The target is a NUDIX hydrolase from Candidatus Saccharibacteria.

Target sequence: MKTFTRSEPTTVTPVGERFKQSVVVKHFQTDDGLTHEFTTFFAEDSCAAPVIALTSEGKVVMVYQFRAGPEAWLYDFPSGAALPGEDPEVAARRELAEETGYVPGAMHYLGDCHENGYINGKSPVFLATDCTYDPQVKQLDQTERDQGAQTRLVSIDELFTIAKNGELCLAGPFALAFEYLNNRRQEES

Starting binder sequence: SFFGGLGKMTKEQQEQLFERQIQIAEAFIIANQIPGAEKYLADLEELRKILGDAKEFDEKFLEFLNDLVDNAMTPDQSRSLLLQLVMAQN

Here is the predicted structure of the unmutated complex.
Amino acid sequence: MKTFTRSEPTTVTPVGERFKQSVVVKHFQTDDGLTHEFTTFFAEDSCAAPVIALTSEGKVVMVYQFRAGPEAWLYDFPSGAALPGEDPEVAARRELAEETGYVPGAMHYLGDCHENGYINGKSPVFLATDCTYDPQVKQLDQTERDQGAQTRLVSIDELFTIAKNGELCLAGPFALAFEYLNNRRQEES
Amino acid sequence: SFFGGLGKMTKEQQEQLFERQIQIAEAFIIANQIPGAEKYLADLEELRKILGDAKEFDEKFLEFLNDLVDNAMTPDQSRSLLLQLVMAQN
């Protein structure tokens, strides 16, 4: 099995005026002495923190919105980019509140998921439990309003059906939460 | 190269990569009904004329992407296109 060690150079090219939309060309040296070049996307410090949020009644808090790429209405877990210097758990709490109005009673870190082998950064996934609704903290941005973003409460069984039917926009967070969700739905049956 | 080194590629391999980058951008513009598509498709045809000059191609392709991303795309569209281009590069 090859060992990869990061080597020089690293080239960063911003594309457009938006921060974090950078093309990053990286080099690695393998233990056979060869150097390999890979092109990657996003700034290397990128972080998006999805959250699986359950109400105290055991309903899962989902966002349902139009996604222009697949041209379909899909379900998502609340998520968003961490601000510079922001703790990912703080980002997850803030994005859950802003997108849905829900405030967690407790938060658990479930691990990191990865969207694509050429995307930089990390997606730490959180489980939020005993979530309660406070409409004063909900604050959709213009893009979310333009996508028709709605909060939908679904049962855990419904979430499993959504995932099985390919209606879940990003499946990585579901995989990390699978054991917890599956155990919880069996206890409630 | 897509903003990286062209190190071990032959000139023919470089030109094939550049053509693939153009084709990905063309398909994306058409499939997503990007506003101003006629202009952007014409810009891509001009890029096709300089496949043999890697430095000029890279500079002009970056200029094209900056214009397209900033003036005609949503954030989700720009992310999707740029990721497709990155994947094709590797």

All structures and binding outcomes here are predicted by a computer model, and none is measured.

The first mutant is Met87Ser/Asn90Gln. The binder's Met87, in helix 4, only grazes target Asn116 and Tyr118, while its terminal Asn90 hydrogen-bonds to the backbone of target Thr39 and rests against Thr39 and Tyr118. Predicted binding is sharply reduced, and the starting design remains the parent sequence. The mutant cannot be placed reliably on the target. A longer amide may overshoot the backbone, but the two swaps cannot be judged separately.

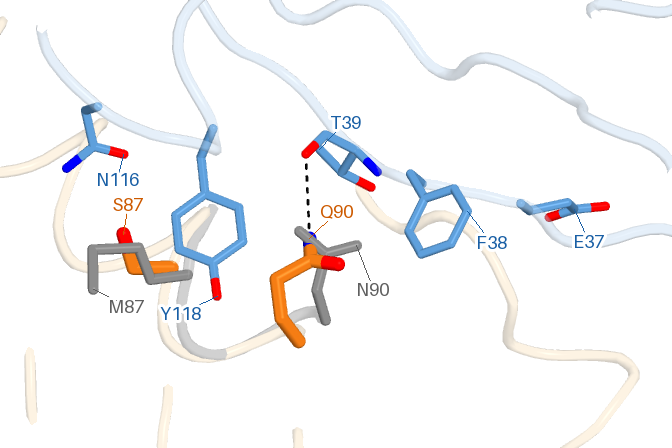
Met87Ser/Asn90Gln near target Glu37, Phe38, Thr39, Asn116 and Tyr118, with old side chains gray, new ones orange and target residues blue. Here and below, any dashes link polar atoms that lie close in one sampled model; only those that persist from model to model count as bonds in the text.

Gly5Asn/Pro75Tyr changes a loop glycine whose backbone hydrogen-bonds to target Glu37 and a helix 4 proline with no lasting target contact. This mutant is a far poorer predicted binder. No dependable binding mode emerges, so contacts cannot explain the loss, although either larger side chain might be hard to accommodate.

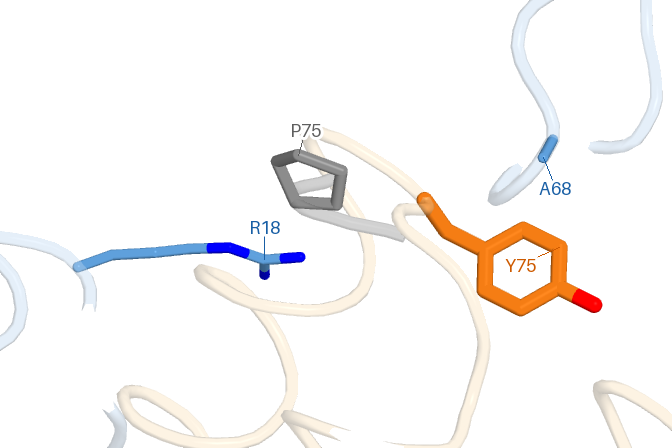
Pro75Tyr, overlaid on the parent's pose, with target Arg18 and Ala68.

In Leu65Phe/Asp70Pro/Asn90Arg, the terminal asparagine changes along with two helix 3 residues. Leu65 brushes target Val15, and Asp70 lies against Gly16 while hydrogen-bonding to the Glu17 backbone. The mutant underperforms badly in silico and has no trustworthy pose. Proline could distort the helix, and neither it nor arginine is likely to reproduce the original hydrogen bonds.

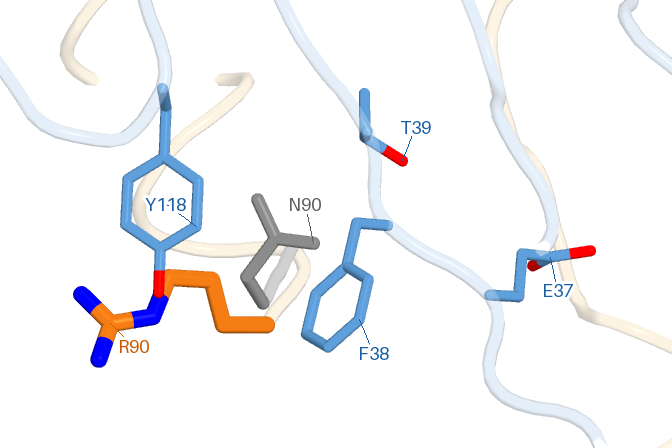
Asn90Arg, overlaid on the parent's pose, with target Glu37, Phe38, Thr39 and Tyr118.

Leu65Tyr/Asn66Phe puts two aromatic rings on helix 3, replacing the leucine near target Val15 and an asparagine that hydrogen-bonds to the Gly16 backbone. Predicted binding is greatly reduced, and the binder's placement becomes uncertain. Phenylalanine's side chain cannot make that bond, and either ring may crowd the target loop.

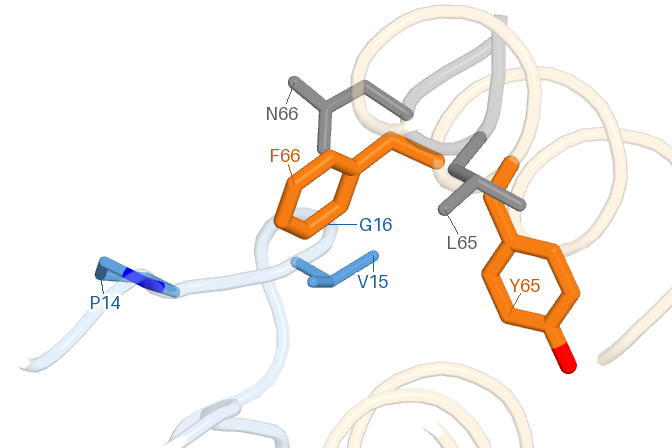
Leu65Tyr/Asn66Phe, overlaid on the parent's pose, with target Pro14, Val15 and Gly16.

Thr74Trp is a single swap in the loop before helix 4, where threonine makes no consistent contact with the target. The result is a much poorer predicted binder, with no credible complex. No lost threonine contact accounts for this. Perhaps the indole is too large, or threonine helps to start the helix.

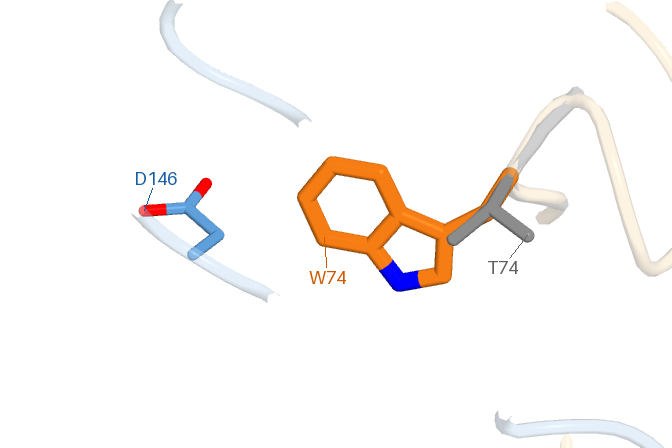
Thr74Trp, overlaid on the parent's pose, with target Asp146.

Gln14Arg adds a positive charge to helix 1, at a position with no regular target partner. Predicted binding is essentially unchanged, and the swap is not kept. Arginine finds no partner either, which probably explains the indifference. Elsewhere, binder Ser1 and Val86 pick up target Thr13 and Phe41 respectively, while binder Phe3 leaves Val23.

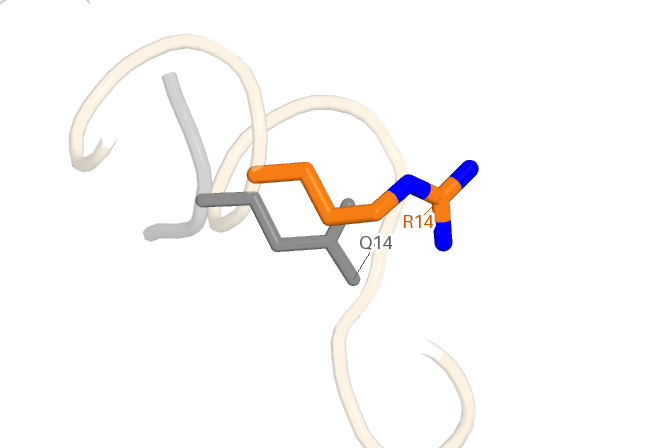
Gln14Arg, with no target residue near enough to draw.

Ser78Met/Arg79Lys/Val86Leu alters the contact face of helix 4. Ser78 hydrogen-bonds to target Gln21, Arg79 lies on Phe41 and Phe42 and forms a salt bridge with Glu115, and Val86 sits against Thr39 and Thr40. In silico, the mutant underperforms by a wide margin. Its pose is unresolved. Two of the swaps look conservative, but a closely fitted surface may be sensitive to length and branching.

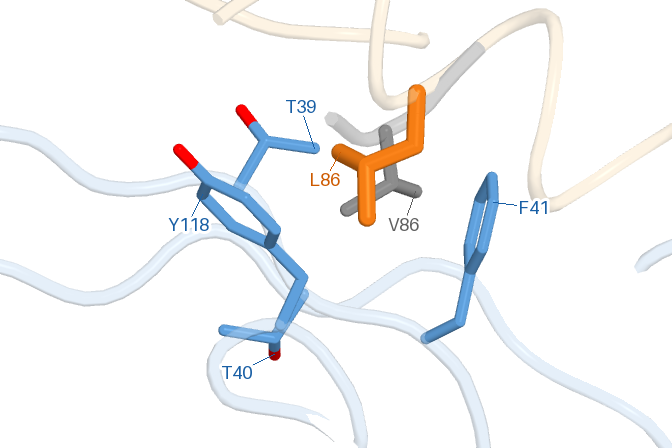
Val86Leu with target Thr39, Thr40, Phe41 and Tyr118.

Asn66Ser/Met73Leu shortens the side chain bonded to the target's Gly16 backbone and replaces a loop methionine that skims target Arg18. Predicted binding is reduced. Yet Ser66 keeps the Gly16 bond, the Leu73 backbone bonds to Arg18, and several contacts appear elsewhere, although binder Phe3 loses Val23. These changes do not readily explain the decline.

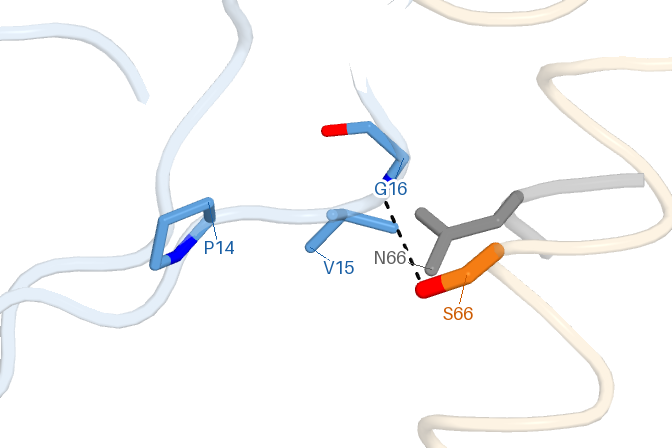
Asn66Ser with target Pro14, Val15 and Gly16.

Gly5Ala/Arg79Asp/Leu81Phe changes the glycine bonded to target Glu37, reverses the charge paired with target Glu115, and enlarges a helix 4 residue that has no stable contact. The mutant outperforms the starting design in silico and becomes the parent sequence. Ala5 retains the backbone bond. Asp79 gives up the salt bridge but stays against Phe41 and Phe42 and hydrogen-bonds to target Gln21, which binder Ser78 releases. Binder Val69 and Leu83 now reach target Val15 and Phe41 respectively. A shorter residue at 79 may let the helix settle better, though no swap can be credited alone.

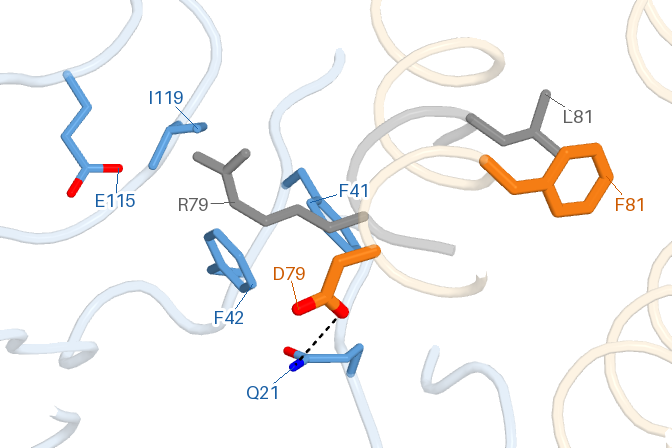
Arg79Asp/Leu81Phe with target Gln21, Phe41, Phe42, Glu115 and Ile119.

Val86Ser replaces a helix 4 valine that now nestles among target Val23, Thr39, Thr40 and Phe41. Predicted binding is severely reduced, leaving no reliable pose. Because the swap comes alone, it points directly to this position. A small polar serine probably cannot cover the nonpolar surface that valine's methyl groups bury.

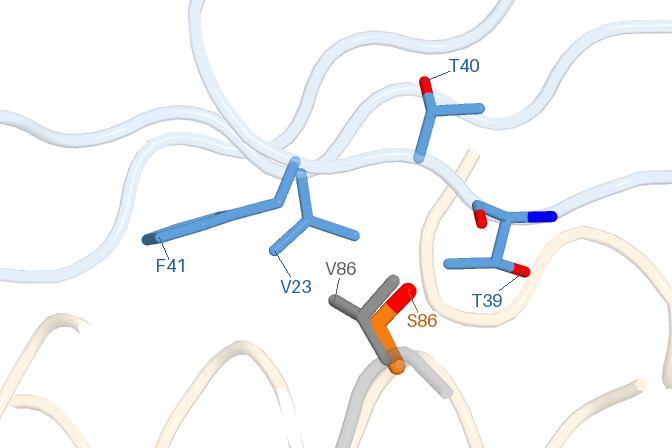
Val86Ser, overlaid on the parent's pose, with target Val23, Thr39, Thr40 and Phe41.

Pro75Glu falls at the start of helix 4, where the parent's proline rests on target Phe19. This mutant is a better predicted binder and is carried forward. Glu75 still touches Phe19. Binder Val69 trades Val15 for Phe19 and gains a backbone bond to target Arg18, which binder Asp70 now lies against. Glutamate suits a helix's amino end and may help the neighbouring residues fit the target loop, although it forms no salt bridge with the target.

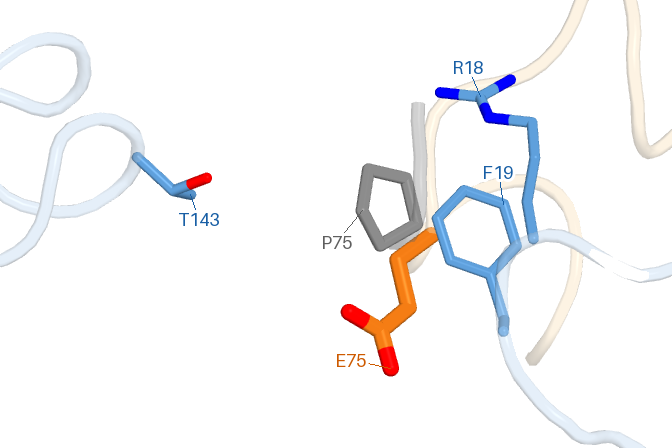
Pro75Glu with target Arg18, Phe19 and Thr143.

Phe2Trp/Leu62Phe/Ser78Phe enlarges three binder residues. Phe2, in the opening loop, touches target Val15 and Val23; Leu62, in helix 3, meets Thr13; and Ser78 touches Phe19 and is again bonded to Gln21. The mutant underperforms in silico. Trp2 contacts Thr13 and Val23, Phe62 keeps Thr13, and Phe78 spreads over Val15, Phe19 and Gln21. Target Gln21 loses its hydrogen bonds to both 78 and 79, suggesting that added bulk does not repay the loss of polar partners.

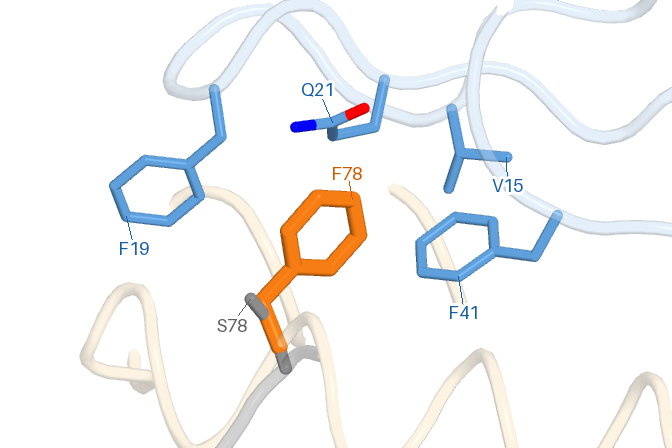
Ser78Phe with target Val15, Phe19, Gln21 and Phe41.

In Ser1Asp/Asp70Leu, the outgoing serine bonds through its backbone to target Thr13, and the outgoing aspartate bonds to the backbones of Glu17 and Arg18 while touching Gly16. Predicted binding is strongly reduced, and no convincing complex forms. Leucine's side chain cannot accept hydrogen bonds, so position 70 is a plausible cause, though the new charge at position 1 may contribute.

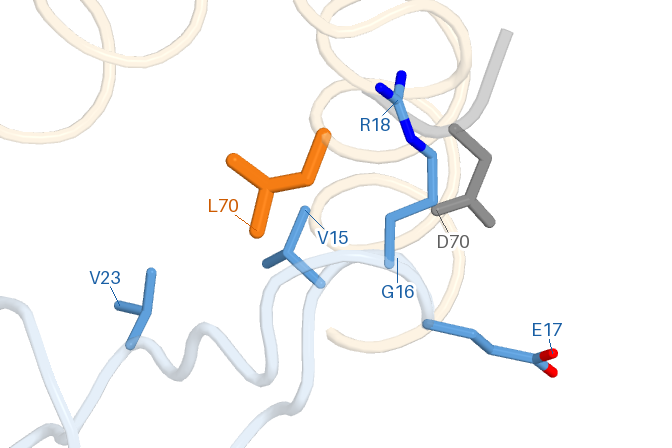
Asp70Leu, overlaid on the parent's pose, with target Val15, Gly16, Glu17, Arg18 and Val23.

Ala31Lys/Leu51Lys places lysines in helix 1 and a loop, at sites without persistent target contacts. Predicted binding is improved, and both swaps enter the parent sequence. Lys31 only just reaches target Glu71, and Lys51 has no partner, so the contacts explain little. Long-range attraction or a more polar binder surface might be responsible.

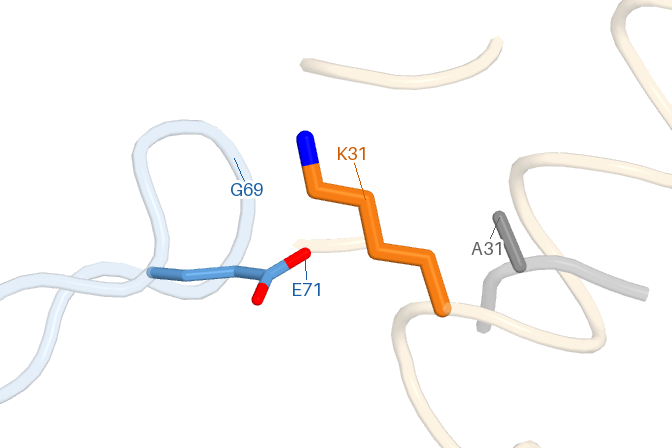
Ala31Lys with target Gly69 and Glu71.

Asn66Ser/Asp79Phe replaces the asparagine that touches and bonds to target Gly16, and the aspartate that bonds to Gln21 and leans on Phe42. The mutant is a poorer predicted binder. Ser66 preserves the hydrogen bond but not the packing, while Phe79 meets Phe41, Phe42 and Ile119 at the cost of the Gln21 bond. Binder Val69 and Asp70 also lose some contact with target Arg18. Either swap could be at fault, as Asn66Ser also features in an earlier decline.

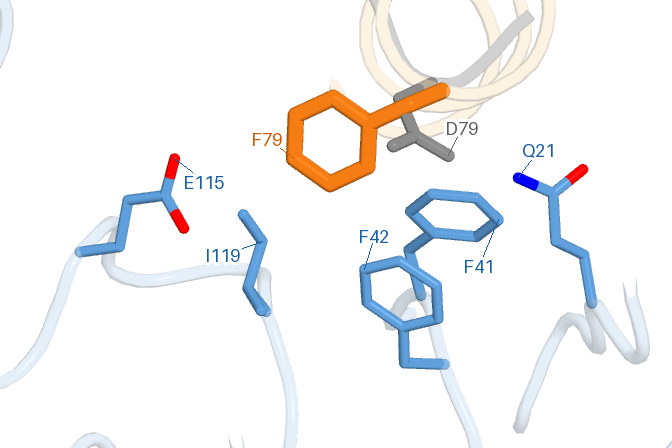
Asp79Phe with target Gln21, Phe41, Phe42, Glu115 and Ile119.

Phe2Asn/Ala72Leu removes the ring lying on target Val15 and Val23 and enlarges a helix 3 alanine at the fringe of target Arg18. Predicted binding is about unchanged, so the parent sequence stands. Asn2 hydrogen-bonds to Thr13, and the Leu72 backbone bonds to Arg18. These polar contacts may offset the lost hydrophobic ones.

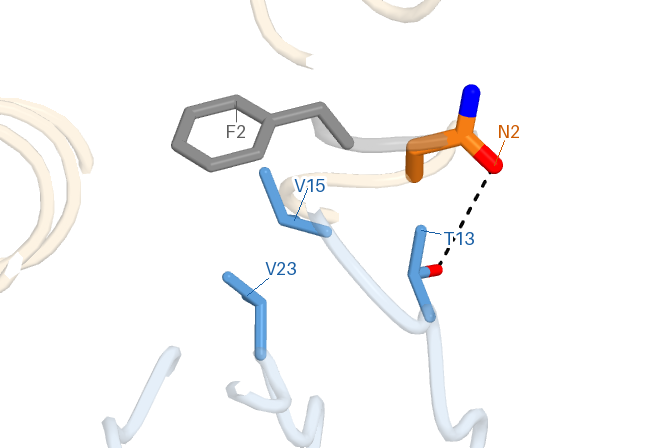
Phe2Asn with target Thr13, Val15 and Val23.

The best design overall carries Gly5Ala/Ala31Lys/Leu51Lys/Pro75Glu/Arg79Asp/Leu81Phe. It is a far better predicted binder than the starting design, and its interface is modelled with confidence.

Final binder sequence: SFFGALGKMTKEQQEQLFERQIQIAEAFIIKNQIPGAEKYLADLEELRKIKGDAKEFDEKFLEFLNDLVDNAMTEDQSDSFLLQLVMAQN

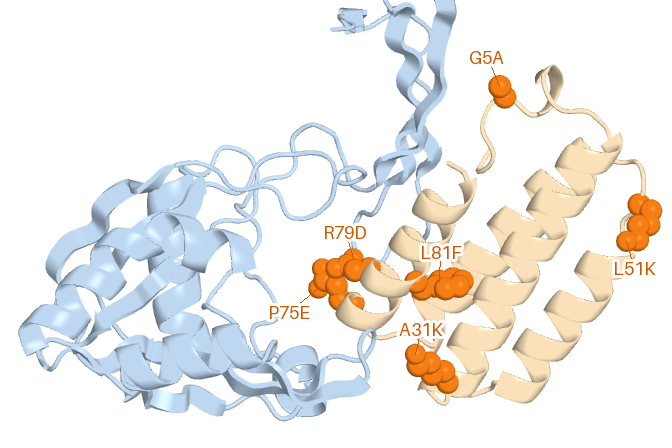
The whole final complex, with the target pale blue, the binder pale orange and side chains that differ from the start as orange spheres.

The predictions favor a binder that holds two parts of this target. Helix 4 supplies a nonpolar face, with Leu82, Leu83 and Val86 around target Phe41 and Met87 on Tyr118. The evidence is clearest at 86, where valine is strongly preferred to serine. Polar residues flank this face: small Ser78 and Asp79 bond to target Gln21, Asp76 pairs with Arg67, and Asn90 bonds to the Thr39 backbone. Helix 3 holds the target loop from Gly16 to Phe19, using Asn66 and Asp70 as hydrogen-bond partners for its backbone and Val69 as a nonpolar partner for Phe19.

At the margins, the predictions favor glutamate at binder position 75 and the lysine pair at 31 and 51, while position 2 appears to accept a polar alternative. They disfavor tryptophan at 74. They also argue against aromatic rings at 65, 66, 78 and 79, serine at 66, and replacing Asp70 or Asn90, although those warnings all rest on combined swaps.